Student: How does a nanobody grip a surface where greasy leucine and methionine side chains lie beside an aspartate and polar amides? The target is the putative pterin-4-alpha-carbinolamine dehydratase from Microlunatus.

Target sequence: MTRLTAAEIATGLEDLPNWTLSDDQTSISTSFELADFVAALDLVNQIGHEAEQRNHHPDIDIRWNTVTLVLSTHSAGGLTHKDLELARQINELMGLEEE

Starting nanobody: QVQLQESGGGLVQAGGSLRLSCATSTHISRLFLMAWFRQAPGKEREFVAVLRNSGGITDYANSVKNRFTISRDNAKNTVYLQMNSLKPEDTAVYYCAAGNPLYGAREIEGYRNWGQGTQVTVSS

Computed backbone of the complex, before any changes:
């Protein structure tokens, strides 16, 4: 598992405008504000299925109707393609992709 | 990216029944909300029925409650709207839509994938 360079991260984030790079460039995060608590749990369950299939899992924080996700590859000490790929899939799930 | 296609519309006499189908390009268990909306001539598109895939919970507009039933067949990737006791005021183009959970299930703003619509005409 190869840690991404800063240039690779910048390129990969071009299609992920709702994801924020951490100051030390080791993680990306996003938050979704859902309609209610049940909707938040629905999102988490769908993300859980995606994460398990990929054997790559975000940190997930649920506060009432707000879900915050953090992606990083701990074994690489930063970001890898797995983080970017899962972020893209989460955006697709939420209908945020343009293409 | 979900493709939706409605079918089953047509002309029916008041008091009659009709079943609409909505075929999806993806497994419907991977969608959050599946809904039917309708638009009568000169009116805005309005909510009819919704099915939450998690738990299979349904909700209906008051004007159609106890007359319409939304359901799904996961094996066929299809959502249905069974419409009974039809009235002339049910005349509209009916749209199938797939939504995300960012808005309330009745709110049109949460639905970003739409079918082309199917015409239902109820004669008196």
């Amino acid at each position: 598992m190869t840690r991404l360079t800063a240039a690779e991260i910048a390129t990969g984030l071009e299609d992920l405008p709702n994801w924020t790079l951490s100051d030390d460039q080791t993680s990306i995060s996003t938050s979704f504000e859902l309609a209610d608590f049940v909707a938040a749990l629905d999102l988490v369950n769908q993300i859980g299925h995606e994460a398990e299939q990929r054997n790559h899992h975000p940190d997930i924080d649920i506060r009432w109707n707000t879900v915050t996700l953090v992606l990083s590859t701990h074994s690489a000490g930063g970001l890898t393609h797995k983080d970017l790929e899962l972020a893209r899939q989460i955006n697709e799930l939420m209908g945020l992709e343009e293409e | 990216q979900v493709q939706l296609q409605e079918s089953g519309g047509g002309l029916v006499q008041a008091g009659g029944s009709l079943r609409l189908s909505c075929a999806t390009s993806t497994h419907i268990s991977r969608l959050f909300l599946m809904a039917w909306f309708r638009q009568a001539p000169g009116k805005e598109r309005e909510f009819v029925a919704v099915l939450r895939n998690s738990g299979g919970i349904t909700d209906y507009a008051n004007s159609v409650k106890n007359r319409f039933t939304i359901s799904r067949d996961n094996a066929k990737n299809t959502v249905y709207l069974q419409m009974n006791s039809l009235k002339p005021e049910d005349t509209a183009v009916y749209y199938c839509a797939a939504g995300n959970p960012l808005y309330g299930a009745r709110e049109i703003e949460g639905y970003r994938n739409w079918g082309q619509g199917t015409q239902v005409t109820v004669s008196s």

Tutor: It has to cover the nonpolar atoms while giving the polar ones partners. Every structure and change in binding here comes from a computer prediction, with no laboratory measurement. Numbering runs sequentially along each chain, without an antibody scheme. Each round is compared with the incumbent, the best design so far.

Student: What does Asn100→Asp do in the nanobody's CDR3?

Tutor: It ranks lower. Asn100 only grazes target Met94, yet with aspartate the complex has no reliable placement. The shapes are similar, so the new charge may be responsible.

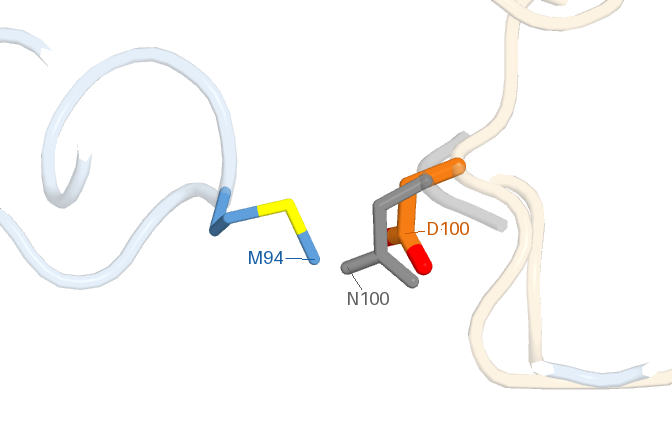
Asn100→Asp near target Met94, with the old side chain gray, the new one orange and target residues blue. The close-ups each come from a single predicted structure, whose polar contacts are dashed; some don't hold up in repeat predictions, and the text doesn't count them.

Student: And Tyr103→Asp, in the same loop?

Tutor: Computed binding goes down. Tyr103 brushes target Ala35, and the variant's pose is uncertain. So faint a contact doesn't explain the loss.

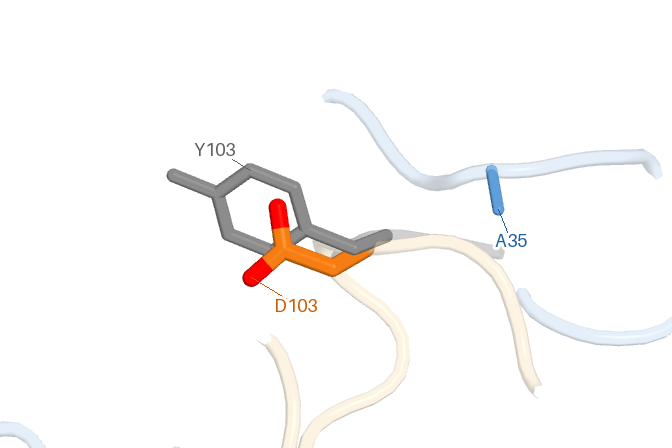
Tyr103→Asp beside target Ala35.

Student: What about Pro101→Gly?

Tutor: That is predicted to destabilize the complex. Proline rests against target Leu34, Ala39 and Met94, and its backbone hydrogen-bonds to that of Ala35. Glycine gives no dependable pose, probably because it removes nonpolar surface and loosens the loop.

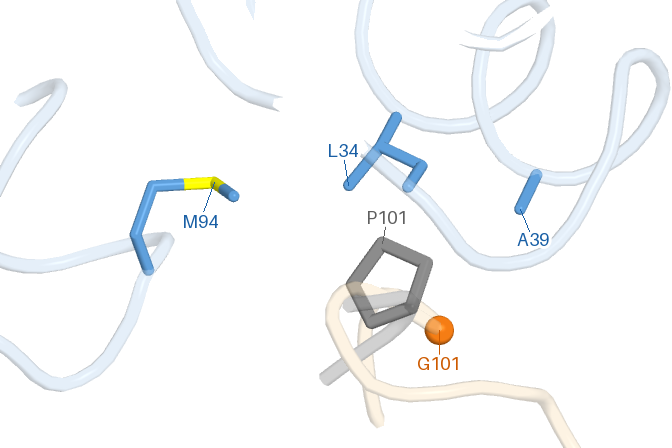
Pro101→Gly with target Leu34, Ala39 and Met94.

Student: How does Phe32→Leu fare in CDR1?

Tutor: Predicted binding is weaker. The nanobody's ring lies across target Asp42, Leu43, Gln46, Leu93 and Met94. Leucine finds no convincing pose, which suggests that being hydrophobic is not enough here.

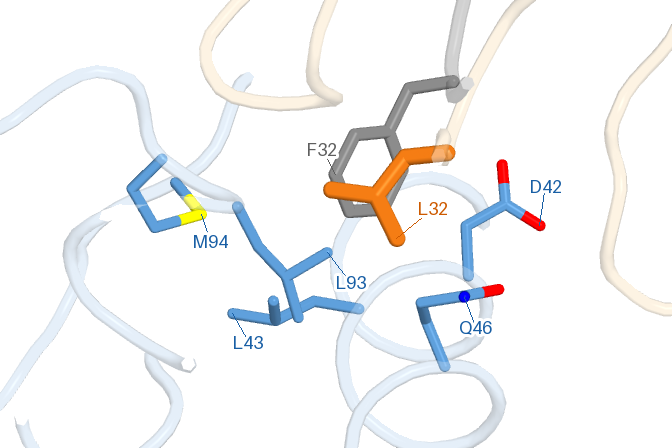
Phe32→Leu among target Asp42, Leu43, Gln46, Leu93 and Met94.

Student: And Gly104→Leu in CDR3?

Tutor: It ranks far higher and becomes the incumbent. Glycine hardly reaches target Ala35, whereas leucine settles against it. Covering that small nonpolar side chain plausibly helps, as may a less flexible backbone.

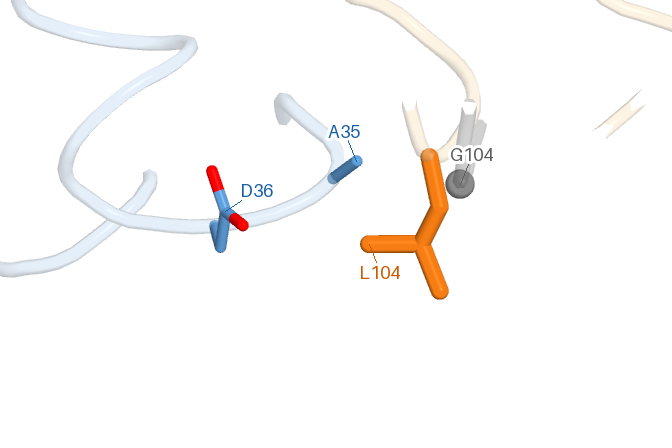
Gly104→Leu near target Ala35 and Asp36.

Student: With Leu104 in place, what does Phe32→Trp do?

Tutor: It is predicted to be severely damaging. Phenylalanine's contacts, from target Asp42 to Met94, give way to an unresolved pose. The larger ring may not fit, and with leucine also losing, shape seems to matter.

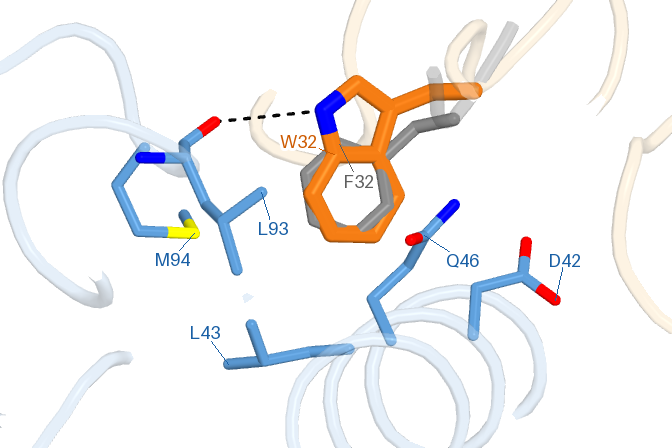
Phe32→Trp with target Asp42, Leu43, Gln46, Leu93 and Met94.

Student: What of its neighbor, Leu31→Asn?

Tutor: Computed binding drops sharply. Leu31 hydrogen-bonds to target Gln46 through its backbone, and the variant cannot be placed reliably. Asparagine has the same backbone atoms, so the effect may be indirect, through the shape of CDR1.

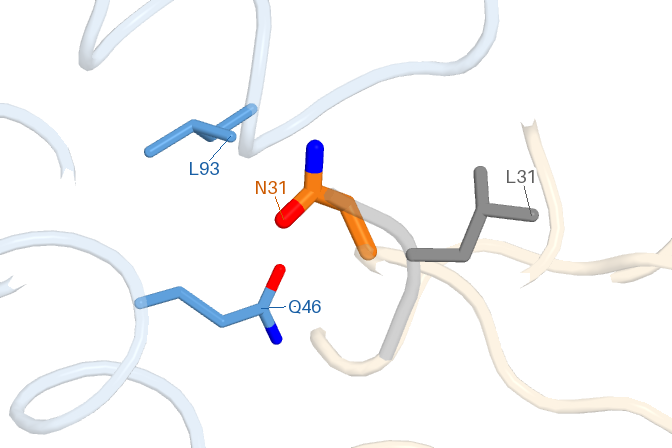
Leu31→Asn near target Gln46 and Leu93.

Student: How does Leu104→Phe compare?

Tutor: It is predicted to be tolerated, with essentially no change, so Leu104 stays. The ring keeps the contact with target Ala35 and adds Asp36. Apparently either hydrophobic side chain covers this spot adequately.

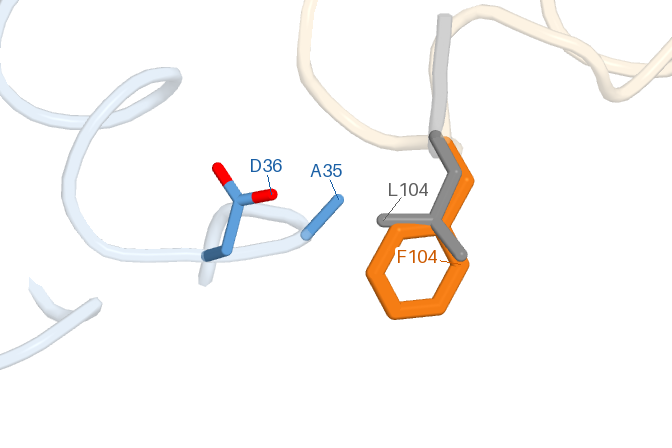
Leu104→Phe beside target Ala35 and Asp36.

Student: What happens with Arg52→Gly in CDR2?

Tutor: Predicted binding is much weaker. Arginine leans on target Val38 and forms a salt bridge with Asp42. Glycine can do neither, which probably explains why no clear pose emerges.

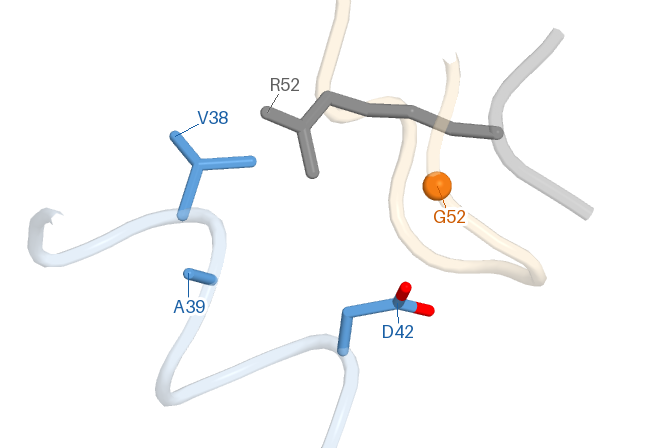
Arg52→Gly with target Val38, Ala39 and Asp42.

Student: And Phe32→Met?

Tutor: It ranks far lower, and the pose becomes doubtful. Methionine is nonpolar and flexible, but presumably cannot reproduce the flat face that phenylalanine presents to target Leu43, Leu93 and their neighbors.

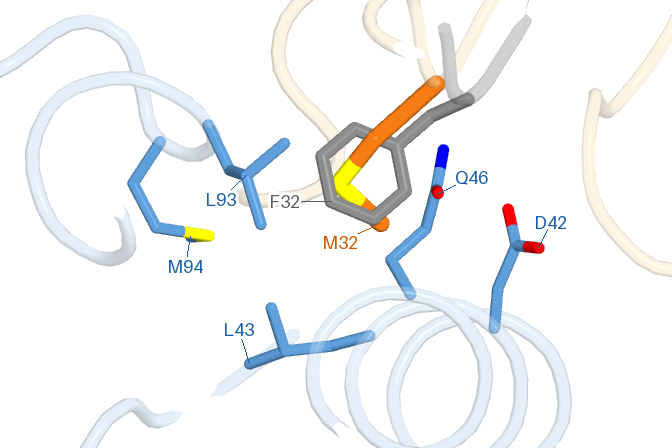
Phe32→Met among target Asp42, Leu43, Gln46, Leu93 and Met94.

Student: What does Leu102→Arg do in CDR3?

Tutor: Computed binding is about level, and the incumbent stands. Both side chains lie against target Met94, and arginine also hydrogen-bonds to its backbone. That bond may only repay the cost of drawing a charged group out of water.

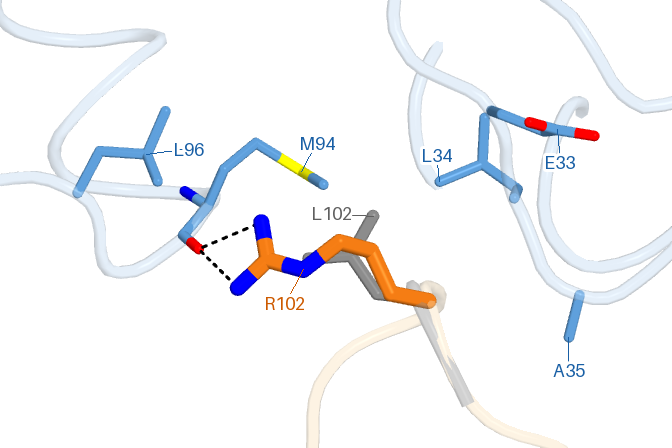
Leu102→Arg near target Leu34 and Met94.

Student: And Pro101→Ile?

Tutor: This is predicted to stabilize the complex, and it is carried forward. Isoleucine keeps proline's contacts with target Leu34, Ala39 and Met94 and the backbone bond to Ala35, while extending to Asp42 and Leu43. It seems to fill space that proline leaves open.

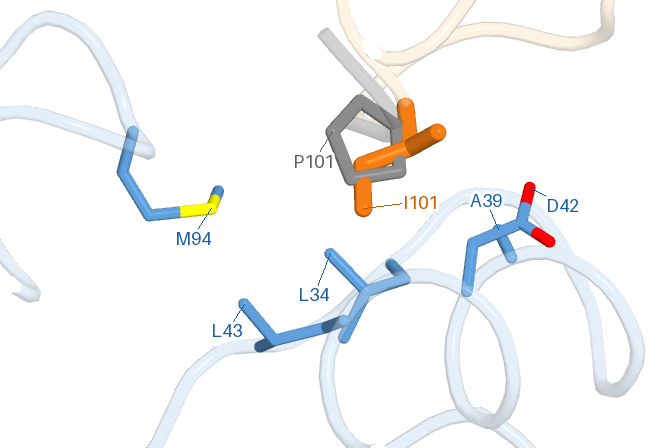
Pro101→Ile with target Leu34, Ala39, Asp42, Leu43 and Met94.

Student: How about Leu31→Ile in CDR1?

Tutor: Predicted binding is far weaker. In this incumbent Leu31 only skims target Gln46, yet its isomer has no trustworthy pose. The contacts don't account for that. Since asparagine also loses, the loop may depend on leucine's particular shape.

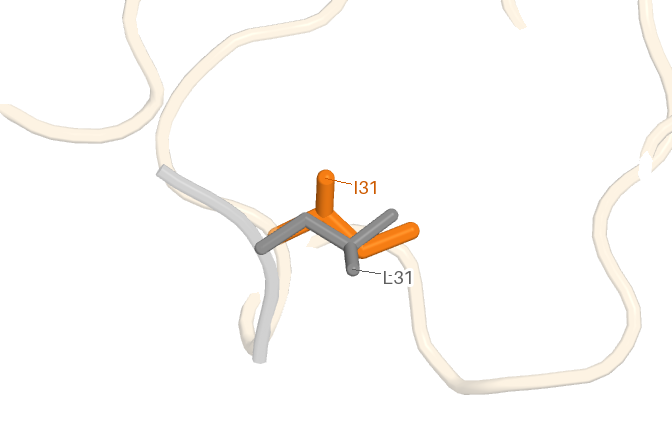
Leu31→Ile laid onto the earlier design's pose, with no target residue close enough to draw.

Student: What does Tyr103→Trp give?

Tutor: A much lower rank. Tyrosine still makes only glancing contact with target Ala35, and tryptophan leaves the placement uncertain. As aspartate loses too, tyrosine might be supporting CDR3 itself, though the contacts can't show that.

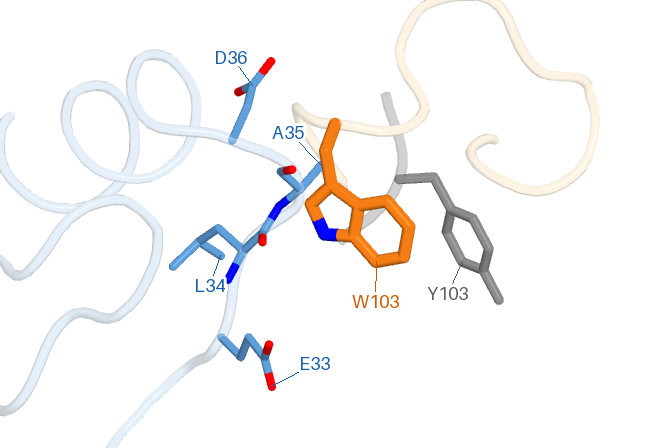
Tyr103→Trp laid onto the earlier design's pose, near target Glu33, Leu34, Ala35 and Asp36.

Student: And Ile101→Tyr?

Tutor: It is predicted to destabilize the complex greatly. Isoleucine nestles among target Leu34, Ala39, Leu43 and Met94, while tyrosine yields no settled pose. The space probably has a size limit: glycine underfills it, and a ring bearing a hydroxyl is too long or too polar.

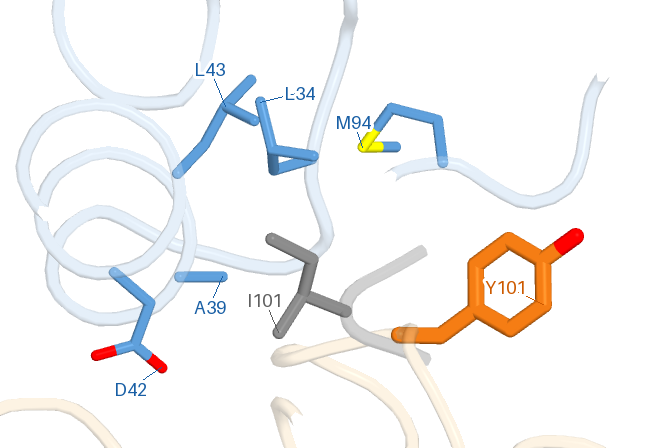
Ile101→Tyr laid onto the earlier design's pose, with target Leu34, Ala39, Asp42, Leu43 and Met94.

Student: What about Arg30→Glu in CDR1?

Tutor: Computed binding falls steeply. Arginine lightly touches target Gln46 and Gln89, whereas glutamate holds no lasting contact and the nanobody shifts position. Reversing the charge may be unfavorable near a site with acidic residues, but no lost salt bridge explains it.

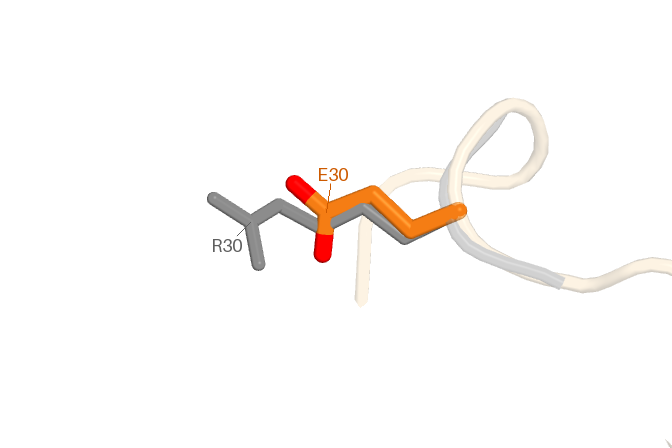
Arg30→Glu with the old binder laid onto the new pose and no target residue close enough to draw.

Student: And Leu102→Phe in CDR3?

Tutor: That is predicted to be advantageous, giving a new incumbent. Leucine meets only target Met94, but the ring also reaches Leu34 and the target's own Phe32. Broader nonpolar coverage is the likely benefit, something arginine's hydrogen bond does not supply.

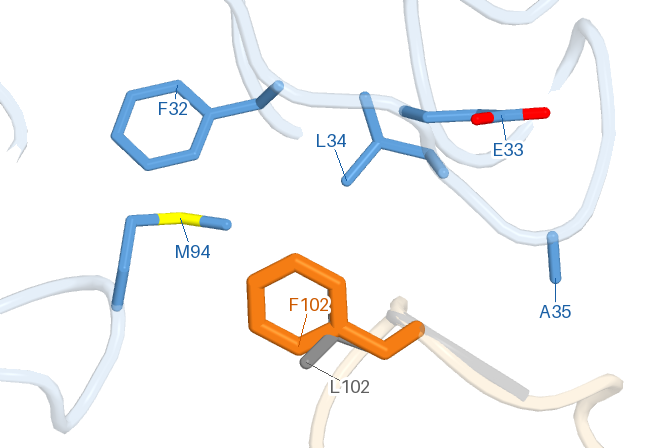
Leu102→Phe with target Phe32, Leu34 and Met94.

Student: How does the nanobody's Phe32→Val turn out?

Tutor: It ranks much lower, with no credible pose. Valine is probably too short to span target Asp42, Leu43, Gln46, Leu93 and Met94 as the ring does. Leucine, methionine and tryptophan all lose as well, pointing to a close fit for phenylalanine.

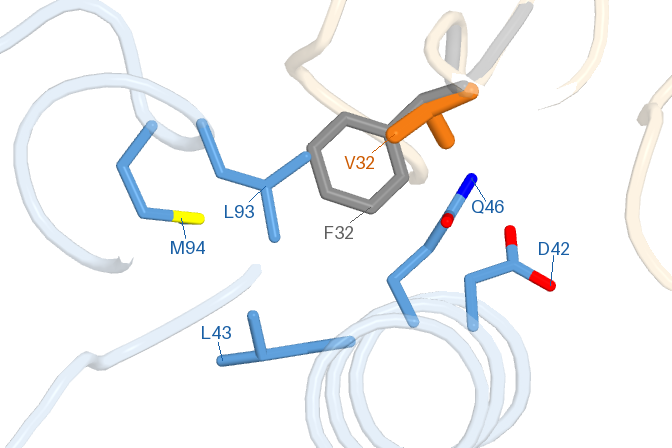
Phe32→Val laid onto the earlier design's pose, with target Asp42, Leu43, Gln46, Leu93 and Met94.

Student: And Arg52→Leu in CDR2?

Tutor: It is predicted to be highly damaging, and the pose is again uncertain. Leucine could in principle replace arginine's nonpolar contact with target Val38, but not its salt bridge to Asp42. Together with the glycine result, this suggests that arginine's charge and reach matter.

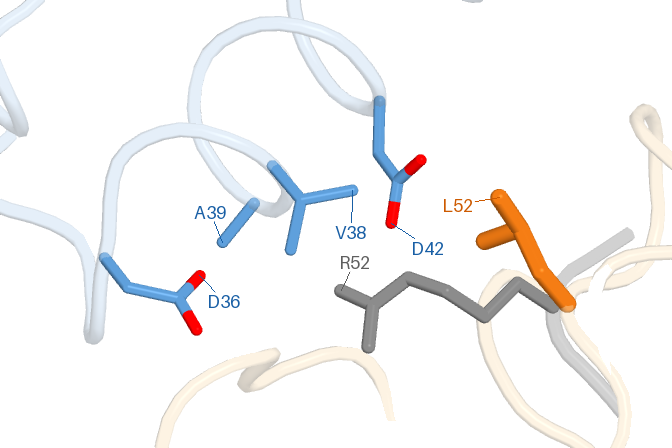
Arg52→Leu laid onto the earlier design's pose, near target Asp36, Val38, Ala39 and Asp42.

Student: Which design comes out best overall?

Tutor: The one carrying Gly104→Leu, Pro101→Ile and Leu102→Phe. It ranks far above the start, and its interface is predicted with confidence.

Final nanobody: QVQLQESGGGLVQAGGSLRLSCATSTHISRLFLMAWFRQAPGKEREFVAVLRNSGGITDYANSVKNRFTISRDNAKNTVYLQMNSLKPEDTAVYYCAAGNIFYLAREIEGYRNWGQGTQVTVSS

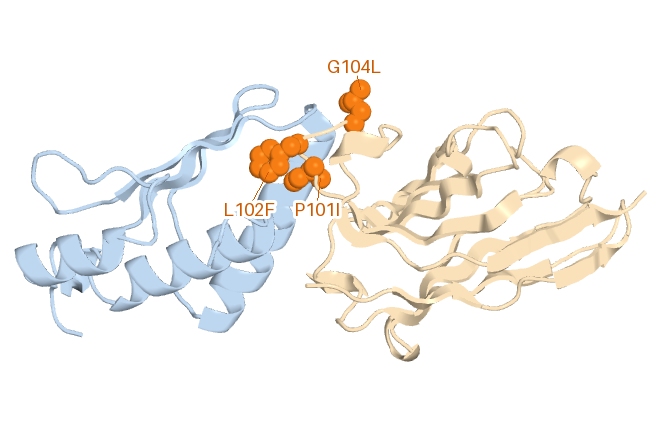
The whole final complex, with the target pale blue, the nanobody pale orange and the side chains that differ from the start as orange spheres.

Student: So what does this target want from a binder?

Tutor: The predictions favor well-fitted hydrophobic side chains over target Leu34, Ala39, Leu43, Leu93 and Met94. On the nanobody, that means phenylalanine at 32, a compact aliphatic residue like isoleucine at 101, and phenylalanine at 102. At 104, leucine or phenylalanine covers target Ala35.

The favored polar anchor is the nanobody's Arg52, paired with target Asp42. In the final model, hydrogen bonds also join its Ser54 to target Asn45, its Ser29 backbone to Gln46, and its Ile101 backbone to Ala35, though no substitution tests those bonds alone.

The predictions argue against changing the nanobody's Phe32 or Arg52, putting glycine or tyrosine at 101, or placing acids at 30, 100 or 103. They also favor keeping Leu31 and Tyr103: a residue that scarcely meets the target is not necessarily free to change.